# Reading a minibinder interface through its substitutions

The target is a pyridoxamine 5'-phosphate oxidase N-terminal domain-containing protein, possibly just one domain of it: MGIKLTKSDITFIKQLPIGRLATATEDCEPIVRPVWPVFDGVYVYIASDPDTPKLEQIESNPQVSIVFDDYDPNNWSNIKGVRIQGEAELLWNGEEYRYAHDLLKEKYPEYRTEEGGWKEGDLPIIKITPTFVNRWSSGSSWKK

The starting binder has 63 residues: NSSRSLMEIIDRIFDVSPDQTVDVTELIRLREEYRAARLRGDAAAIERLREEADALLAEIRAQ

Here is the predicted structure of the unmutated complex.
């Protein structure tokens, strides 16, 4: 039994600019915040400022969850979400780092600017390897 | 006419119809084994993994 997604699910995740990343403290307290993720159909990559609490959390507990959602509060029949649970690790340099960095720059114009850009090694990139996916869409899955 | 790399084949896997299903667990395995094979310089494993990716693409297209 493994993770299966339709092409439509994958496109949905790729198109969303914001995801909500949950991490846990050493004492298993959940913390969630918005992030700028890129999804290549297999892995999720997220740039992070160095020395932030989420990095310490990931190093002590690599289990993470990220939610991608598109909800219209004025039209509940037009909703969709995908939750990816997985294991996070930090990339600092190397071939996969440069690959992920290029994907992030393709998706986010801000990362191509002098102010928002960075050089390999200045920031870690969080890599999430999916272990479980749940998805839902339209109001029928909520009420019917 | 030249053989496609594993990463190029994986990109083509996502160029399928919206309701066709991709086995992400299998893609994770292929990508992780490919990374390991490249790090150890195992050309035979790299070629085998490329052939496995081609087979996976063919399975998706046959859905």
């Amino acid at each position: 039994m493994g993770i299966k997604l339709t092409k439509s699910d994958i496109t949905f995740i790729k198109q969303l600019p914001i995801g909500r990343l949950a991490t846990a403290t050493e004492d298993c307290e959940p913390i969630v915040r918005p992030v700028w993720p890129v999804f290549d159909g297999v892995y999720v990559y997220i740039a992070s400022d160095p020395d932030t609490p989420k990095l310490e959390q990931i190093e002590s507990n690599p289990q993470v969850s990220i939610v991608f959602d598109d909800y219209d509060p004025n039209n509940w029949s037009n909703i969709k979400g995908v939750r990816i649970q997985g294991e996070a690790e930090l990339l600092w340099n190397g071939e996969e780092y440069r690959y992920a960095h290029d994907l992030l720059k393709e998706k986010y114009p801000e990362y191509r600017t002098e102010e928002g850009g960075w050089k390999e090694g200045d920031l870690p990139i969080i890599k999430i390897t999916p272990t479980f996916v749940n998805r839902w869409s339209s109001g029928s899955s909520w009420k019917k | 006419n030249s053989s496609r790399s594993l990463m190029e084949i994986i990109d083509r896997i996502f160029d399928v119809s919206p309701d066709q299903t991709v086995d992400v667990t299998e893609l994770i395995r292929l990508r992780e084994e490919y990374r390991a094979a490249r790090l150890r310089g195992d050309a035979a494993a790299i070629e085998r993994l490329r052939e496995e990716a081609d087979a996976l693409l063919a399975e998706i297209r046959a859905q």

The site includes the target's N-terminal stretch from Gly2 to Thr11, a patch from Asp40 to Tyr45, helix residues Glu95, Glu96 and Tyr99, and nearby Lys127, Thr129 and Pro130. The binder meets it with two helices and the loop and short strand between them.

All structures and effects here come from computed predictions, not measurements. Every substitution is in the binder, and each candidate is compared with the baseline, the best design so far.

## The binder's loop and second helix

Q: Would Asp15→Pro with Thr25→Asp likely compromise the binder's hold on the target?

A: Yes, severely, according to the prediction. Binder Asp15 only grazes target Lys7, whereas Thr25 rests against target Gly2 and hydrogen-bonds to the backbone of target Ile3. The candidate cannot be placed reliably. Proline may constrain the loop, or aspartate may fit poorly beside that backbone.

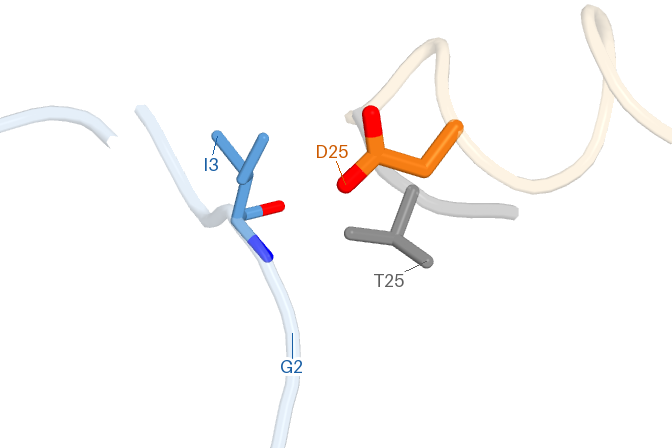
Thr25→Asp, overlaid on the baseline pose near target Gly2 and Ile3, with the old side chain gray, the new one orange and target residues blue. Only one of the repeated predictions is pictured each time, with dashes for its possible hydrogen bonds; the description keeps to bonds found in a majority of the models.

Q: Imagine a binder that differs from the baseline only by Gln20→Ala and Arg35→Lys. How would its affinity compare?

A: Its predicted affinity is higher, and it becomes the baseline. Binder Ala20 keeps the backbone hydrogen bond to target Lys7. Like the arginine, Lys35 forms a salt bridge with target Glu96 while sitting near the like-charged target Lys127.

Elsewhere, binder Met7 gains a backbone hydrogen bond with target Tyr99 and Ile13 meets target Lys7, while Phe14 leaves target Ile10 and Gly41. The unchanged contacts at the substituted positions do not explain the gain.

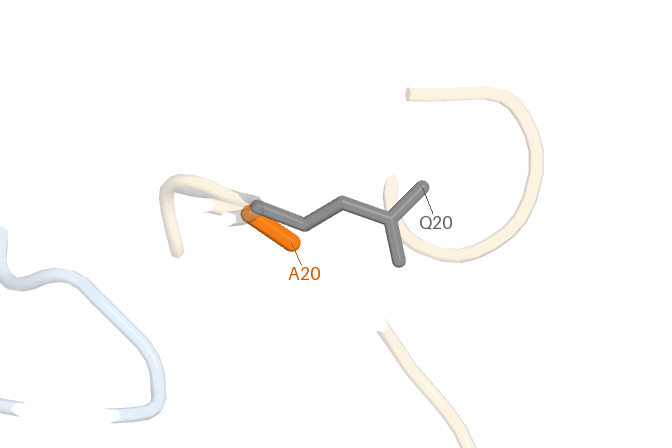
Gln20→Ala, with no target residue close enough to be drawn.

## The helix face opposite target Asp40

Q: Would Arg31→Phe leave the binder binding any differently from the baseline?

A: Yes, much more weakly in the prediction. Binder Arg31 forms a salt bridge with target Asp40 and lies against target Val42 and Tyr43. Phenylalanine has a nonpolar surface but no charge to offer the aspartate, which may be why no dependable complex emerges.

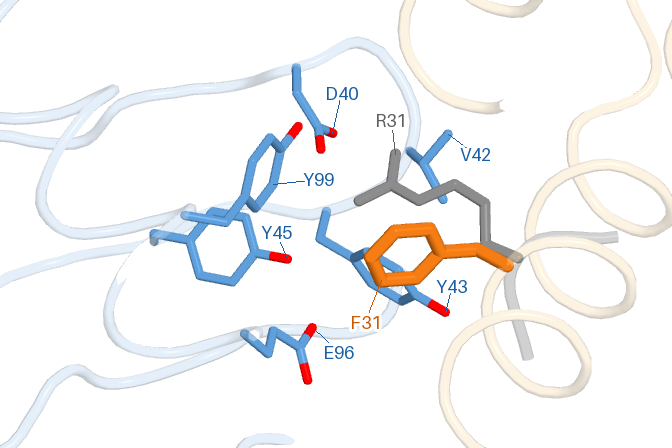
Arg31→Phe beside target Asp40, Val42, Tyr43 and Tyr45.

Q: Would Arg31→Lys likely loosen the binder's grip?

A: Yes, a large loss is predicted. Yet lysine keeps the salt bridge to target Asp40 and the contacts with Val42 and Tyr43. Binder Phe14 gains contacts with target Lys7, Ile10 and Asp40, while the recently acquired Met7 and Ile13 interactions disappear.

Charge alone thus seems insufficient. Arginine's longer reach and flat, hydrogen-bonding tip may matter, though the contacts do not establish this.

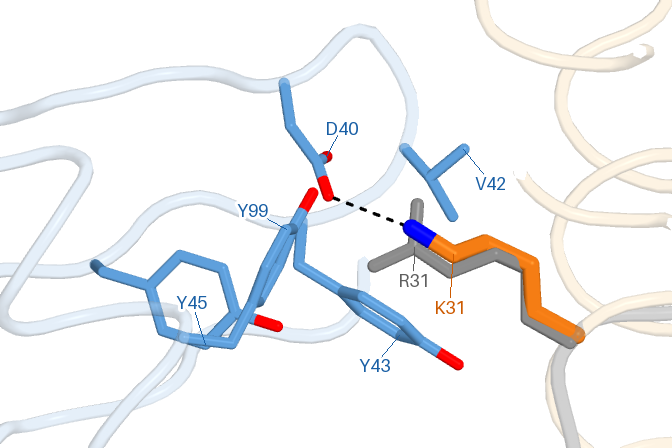
Arg31→Lys among target Asp40, Val42, Tyr43 and Tyr45.

## The binder's strand, loop and first helix

Q: Suppose the baseline carries Asp23→Gly and Val24→Ile. How would its affinity compare?

A: Far lower affinity is predicted, with no trustworthy binding arrangement. Binder Asp23 only brushes target Ile3 and Lys4, but Val24 pairs its backbone with target Ile3 and nestles against Ile3 and Leu5. Glycine could loosen the strand, or isoleucine could crowd a snug space.

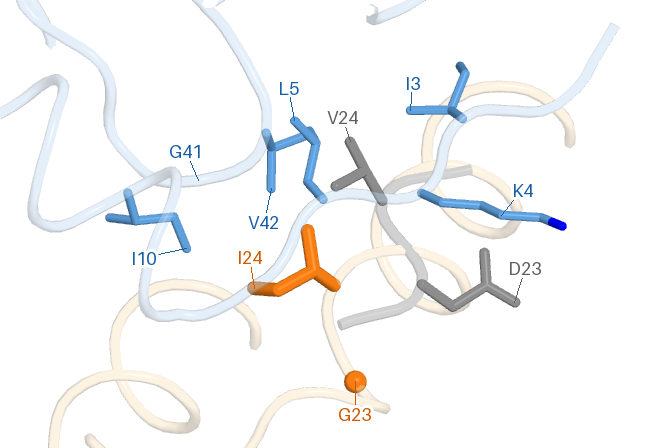
Val24→Ile and Asp23→Gly near target Ile3, Lys4, Leu5 and Val42.

Q: Would Pro18→Val together with Arg31→Phe change how the binder binds?

A: Yes, predicted binding is much weaker, and the candidate's position is uncertain. Binder Pro18 makes backbone hydrogen bonds with target Lys7 and Ser8. Since Phe31 already causes a large loss alone, presumably by giving up target Asp40, we learn little about valine.

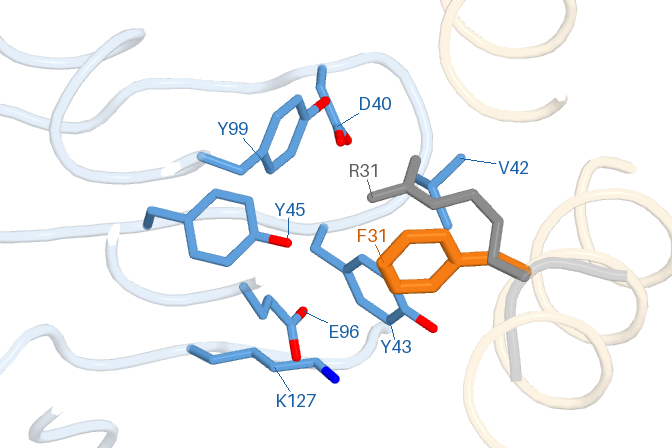
Arg31→Phe, overlaid on the baseline pose near target Asp40, Val42 and Tyr43.

Q: Would Glu8→Ile with Ala20→Gly likely compromise the hold?

A: Yes, greatly, and the prediction finds no settled pose. In the baseline, binder Glu8 leans on target Tyr99, and Ala20 bonds through its backbone to target Lys7. Glycine can make that bond too, but its flexibility may unsettle the loop. Isoleucine's branched shape in the helix is another possible cause.

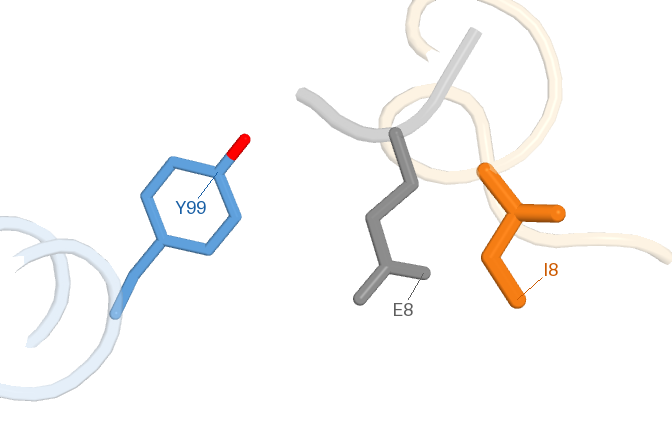
Glu8→Ile, overlaid on the baseline pose beside target Tyr99.

Q: Imagine a version with only Phe14→Leu and Pro18→Glu changed. How would its affinity compare?

A: Higher affinity is predicted, so both substitutions enter the baseline. Binder Leu14 touches target Gly41, without the backbone hydrogen bond that Phe14 makes to target Lys7. Glu18 gives up proline's backbone bond to target Lys7 but engages target Ser8 more fully, through packing and added hydrogen bonding.

Binder Asp15 also gains a salt bridge with target Lys7. The Met7 hydrogen bond, the Ile13 contact and Arg31's contact with target Val42 drop away. A polar residue plausibly suits the Ser8 edge, but neither substitution is tested alone.

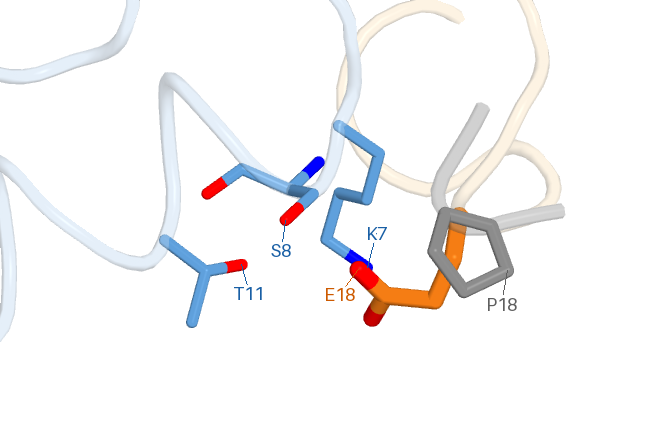
Pro18→Glu beside target Lys7, Ser8 and Thr11.

## Polar contacts on both sides of the site

Q: Would Glu18→Lys with Arg31→Met make any difference to binding?

A: Yes, it is predicted to be far weaker, with no convincing complex. In this baseline, binder Arg31 reaches target Asp40 and Tyr43 and also hydrogen-bonds to target Tyr45. Methionine is long but cannot replace those polar interactions. Lys18 also reverses the charge near target Lys7, so either substitution could contribute.

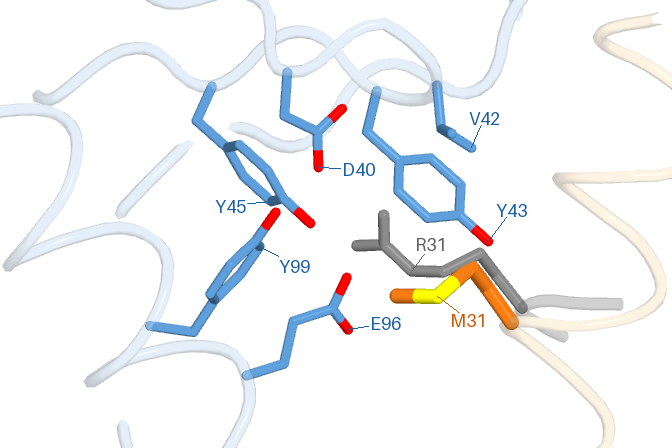
Arg31→Met near target Asp40, Tyr43 and Tyr45.

Q: Would Thr25→His with Arg31→Lys likely weaken the hold?

A: Yes, sharply, and the predicted placement becomes unreliable. Histidine puts a ring where the binder's compact threonine meets target Gly2 and Ile3. However, Lys31 alone is very costly in an earlier baseline, so histidine's share is unknown.

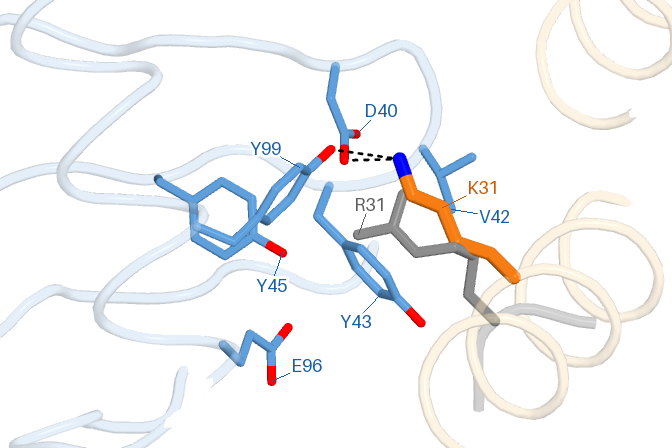
Arg31→Lys near target Asp40, Tyr43, Tyr45 and Glu96.

Q: Picture the baseline with just Glu18→Ala and Glu32→Tyr. How would its affinity compare?

A: It is predicted to be much lower, without a credible pose. Alanine removes the polar side chain facing target Ser8. Binder Glu32 hydrogen-bonds to target Tyr43 and forms a salt bridge with target Lys127, and tyrosine is both uncharged and bulkier. The two effects cannot be separated.

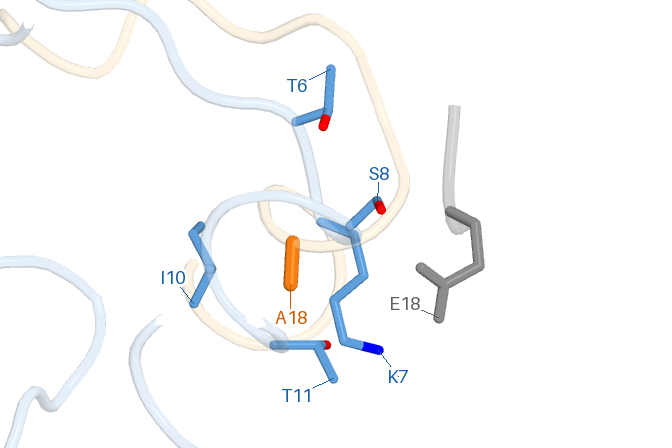
Glu18→Ala, overlaid on the baseline pose near target Lys7, Ser8 and Thr11.

Q: Would a candidate with Glu18→Trp and Arg31→Tyr bind any differently?

A: Yes, far more weakly by prediction, and its position is unresolved. Large rings replace the binder's charged side chains facing target Ser8 and Asp40. Tyrosine can hydrogen-bond but cannot supply arginine's salt bridge, and tryptophan may be awkward in the loop.

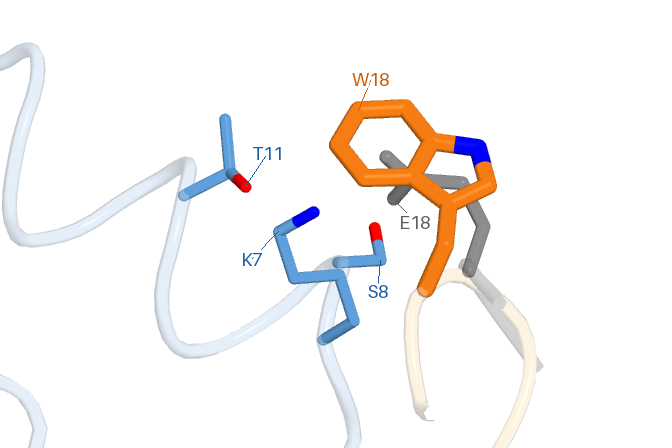
Glu18→Trp, overlaid on the baseline pose near target Lys7, Ser8 and Thr11.

Q: Would Asp23→Glu with Arg31→Gln likely compromise the hold?

A: Yes, heavily, with no firm placement predicted. Binder Asp23 forms a salt bridge with target Lys4 in this baseline, and glutamate preserves the necessary charge. Glutamine is shorter than arginine and neutral, making the loss of the pairing with target Asp40 the likelier cause.

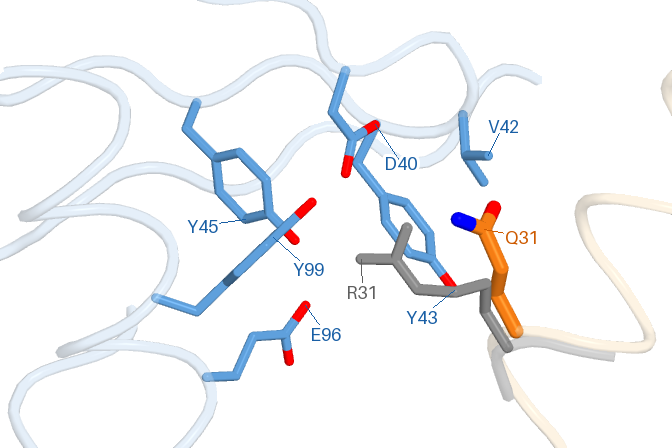
Arg31→Gln, overlaid on the baseline pose near target Asp40, Tyr43 and Tyr45.

## Around target Lys7 and Ile10

Q: Imagine a binder that differs from the baseline only by Val22→Ile. How would its affinity compare?

A: Predicted affinity rises, and this candidate becomes the baseline. Binder Ile22 retains valine's backbone pairing with target Leu5 and contact with target Ile10, and now reaches target Lys7 too. Binder Leu14 gains a backbone hydrogen bond with target Lys7, and Glu18 a hydrogen bond to target Thr11.

Both valine and isoleucine suit a strand, so the extra carbon probably fills available space without disturbing the pairing.

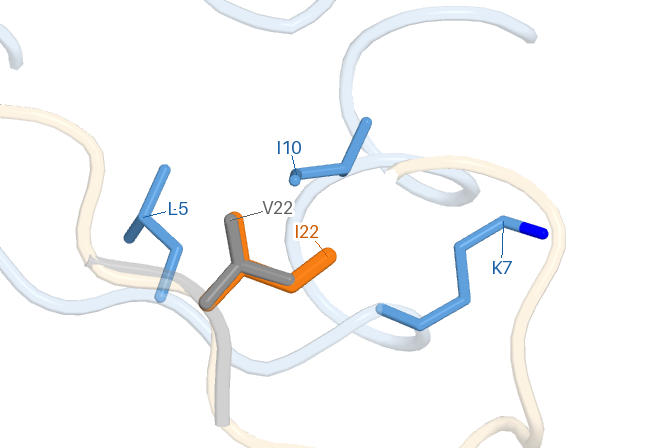
Val22→Ile beside target Leu5, Lys7 and Ile10.

Q: Would Leu14→Phe with Ile60→Thr leave the binder binding any differently?

A: Yes, more strongly in the prediction, and both are carried forward. The restored binder Phe14 keeps leucine's interactions with target Lys7 and Gly41 and adds contact with target Ile10. Binder Val16 meets target Lys7, while Glu18 loses its bond to target Thr11.

Position 60, in the binder's third helix, has no lasting target contact with either side chain. The ring's wider reach is a plausible explanation, but an indirect effect of threonine remains possible.

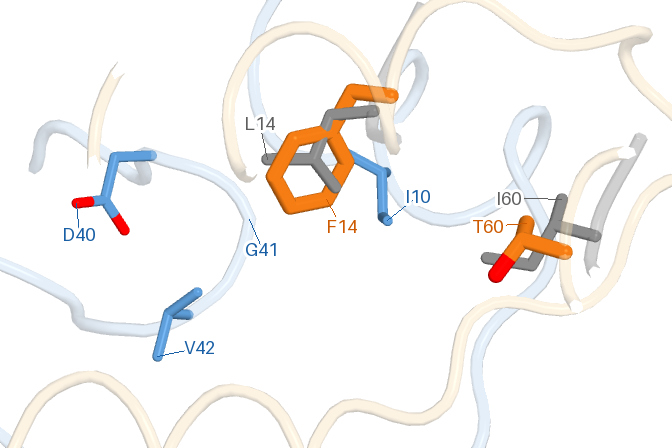
Leu14→Phe and Ile60→Thr, with target Ile10, Asp40, Gly41 and Val42 drawn.

Q: Would Phe14→Met with Asp23→Glu likely loosen the grip?

A: Unlikely; the predicted hold stays about the same, and the baseline is retained. Binder Met14 keeps the interactions with target Lys7 and Gly41 but loses Ile10. Glu23 lies along target Lys4 and forms a salt bridge with it, where this baseline's aspartate makes only a glancing contact. Binder Glu18 also gains a salt bridge with target Lys7 and a hydrogen bond to target Thr11. Gains and losses may cancel.

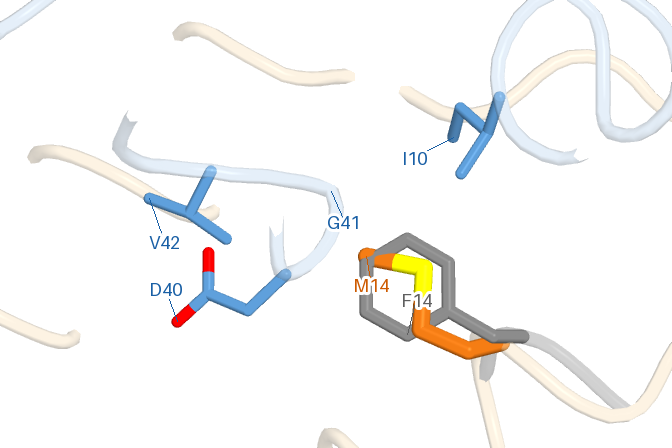
Phe14→Met near target Ile10, Asp40, Gly41 and Val42.

## Along the binder's second helix

Q: Suppose only Val24→Met and Arg31→Tyr are introduced. How would affinity compare with the baseline?

A: It is predicted to fall steeply, leaving no reliable complex. Methionine may be too long for the space binder Val24 occupies against target Ile3 and Leu5. But tyrosine also removes the charge facing target Asp40, which could account for the loss by itself.

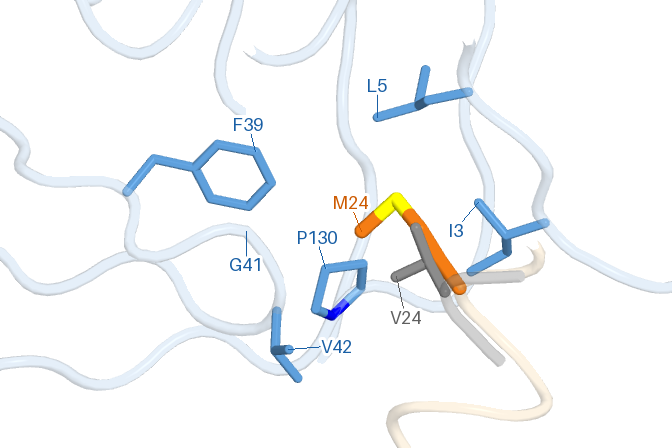
Val24→Met among target Ile3, Leu5, Phe39, Val42 and Pro130.

Q: Would Arg31→Thr with Glu32→Leu alter binding?

A: Yes, much weaker binding is predicted, and the pose is uncertain. Threonine is probably too short for the partners of binder Arg31, target Asp40 and Tyr45. Leucine cannot reproduce the polar bonds from binder Glu32 to target Tyr43 and Lys127.

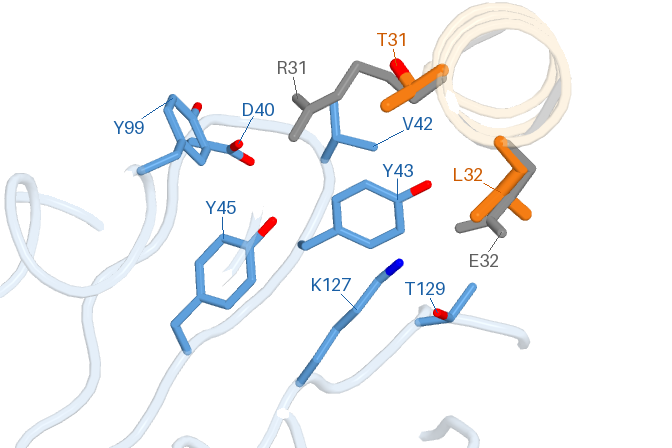
Arg31→Thr and Glu32→Leu, overlaid on the baseline pose near target Asp40, Tyr43, Tyr45 and Lys127.

Q: Would Glu32→Gln likely compromise the hold?

A: Unlikely; the predicted hold is roughly unchanged, and the baseline stays. Binder Gln32 loses the hydrogen bond to target Tyr43 and the salt bridge with target Lys127, only skimming target Tyr43 and Thr129. Binder Lys35 gains packing against target Glu96. Glutamate's bonds therefore appear dispensable, at least with a similarly sized polar replacement.

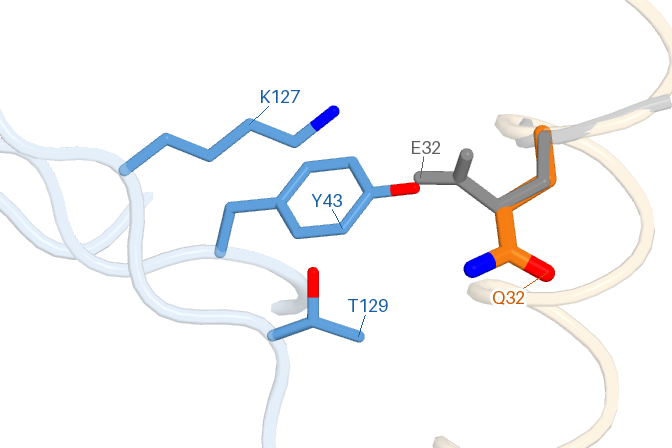
Glu32→Gln near target Tyr43, Lys127 and Thr129.

## The interface as a whole

The best design carries Pro18→Glu, Gln20→Ala, Val22→Ile, Arg35→Lys and Ile60→Thr, with the original Phe14 restored. Its interface is confidently modelled, and it is predicted to bind far better than the start.

Its sequence is: NSSRSLMEIIDRIFDVSEDATIDVTELIRLREEYKAARLRGDAAAIERLREEADALLAETRAQ

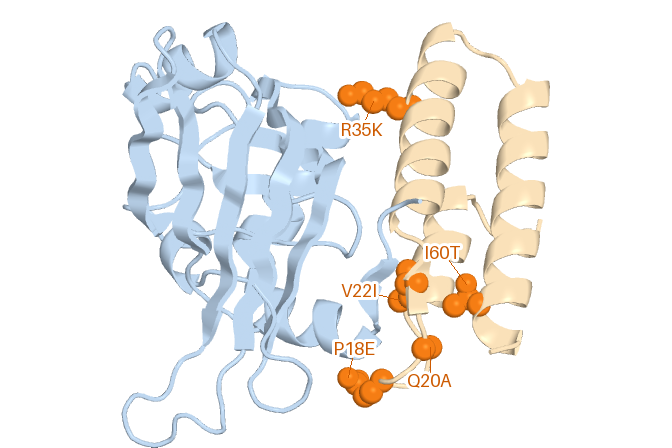
The final complex, with the target pale blue, the binder pale orange and side chains that differ from the start as orange spheres.

The predictions favor a binder that follows the target's N-terminal backbone, with binder positions 18, 20, 22, 24 and 25 hydrogen-bonding to target Ser8, Lys7, Leu5 and Ile3. Isoleucine at 22 has direct support. Glu18, Ala20, Val24 and Thr25 are worth keeping, although their replacements are tested only in pairs.

Nonpolar binder side chains cover the neighboring surface: Phe14 at target Ile10 and Gly41, Leu27 and Ile28 at target Val42, and Met7 at target Tyr99. Positive binder residues meet the target's acids, Arg31 at Asp40, Lys35 at Glu96 and Arg38 at Glu95. There is some latitude for glutamine at binder position 32, and for methionine at 14 together with glutamate at 23.

Above all, the predictions favor keeping Arg31, since every candidate that replaces it fares far worse, even with lysine. More tentatively, they argue against glycine or a new proline in the binder's loop and strand, and against larger side chains at binder positions 24 and 25.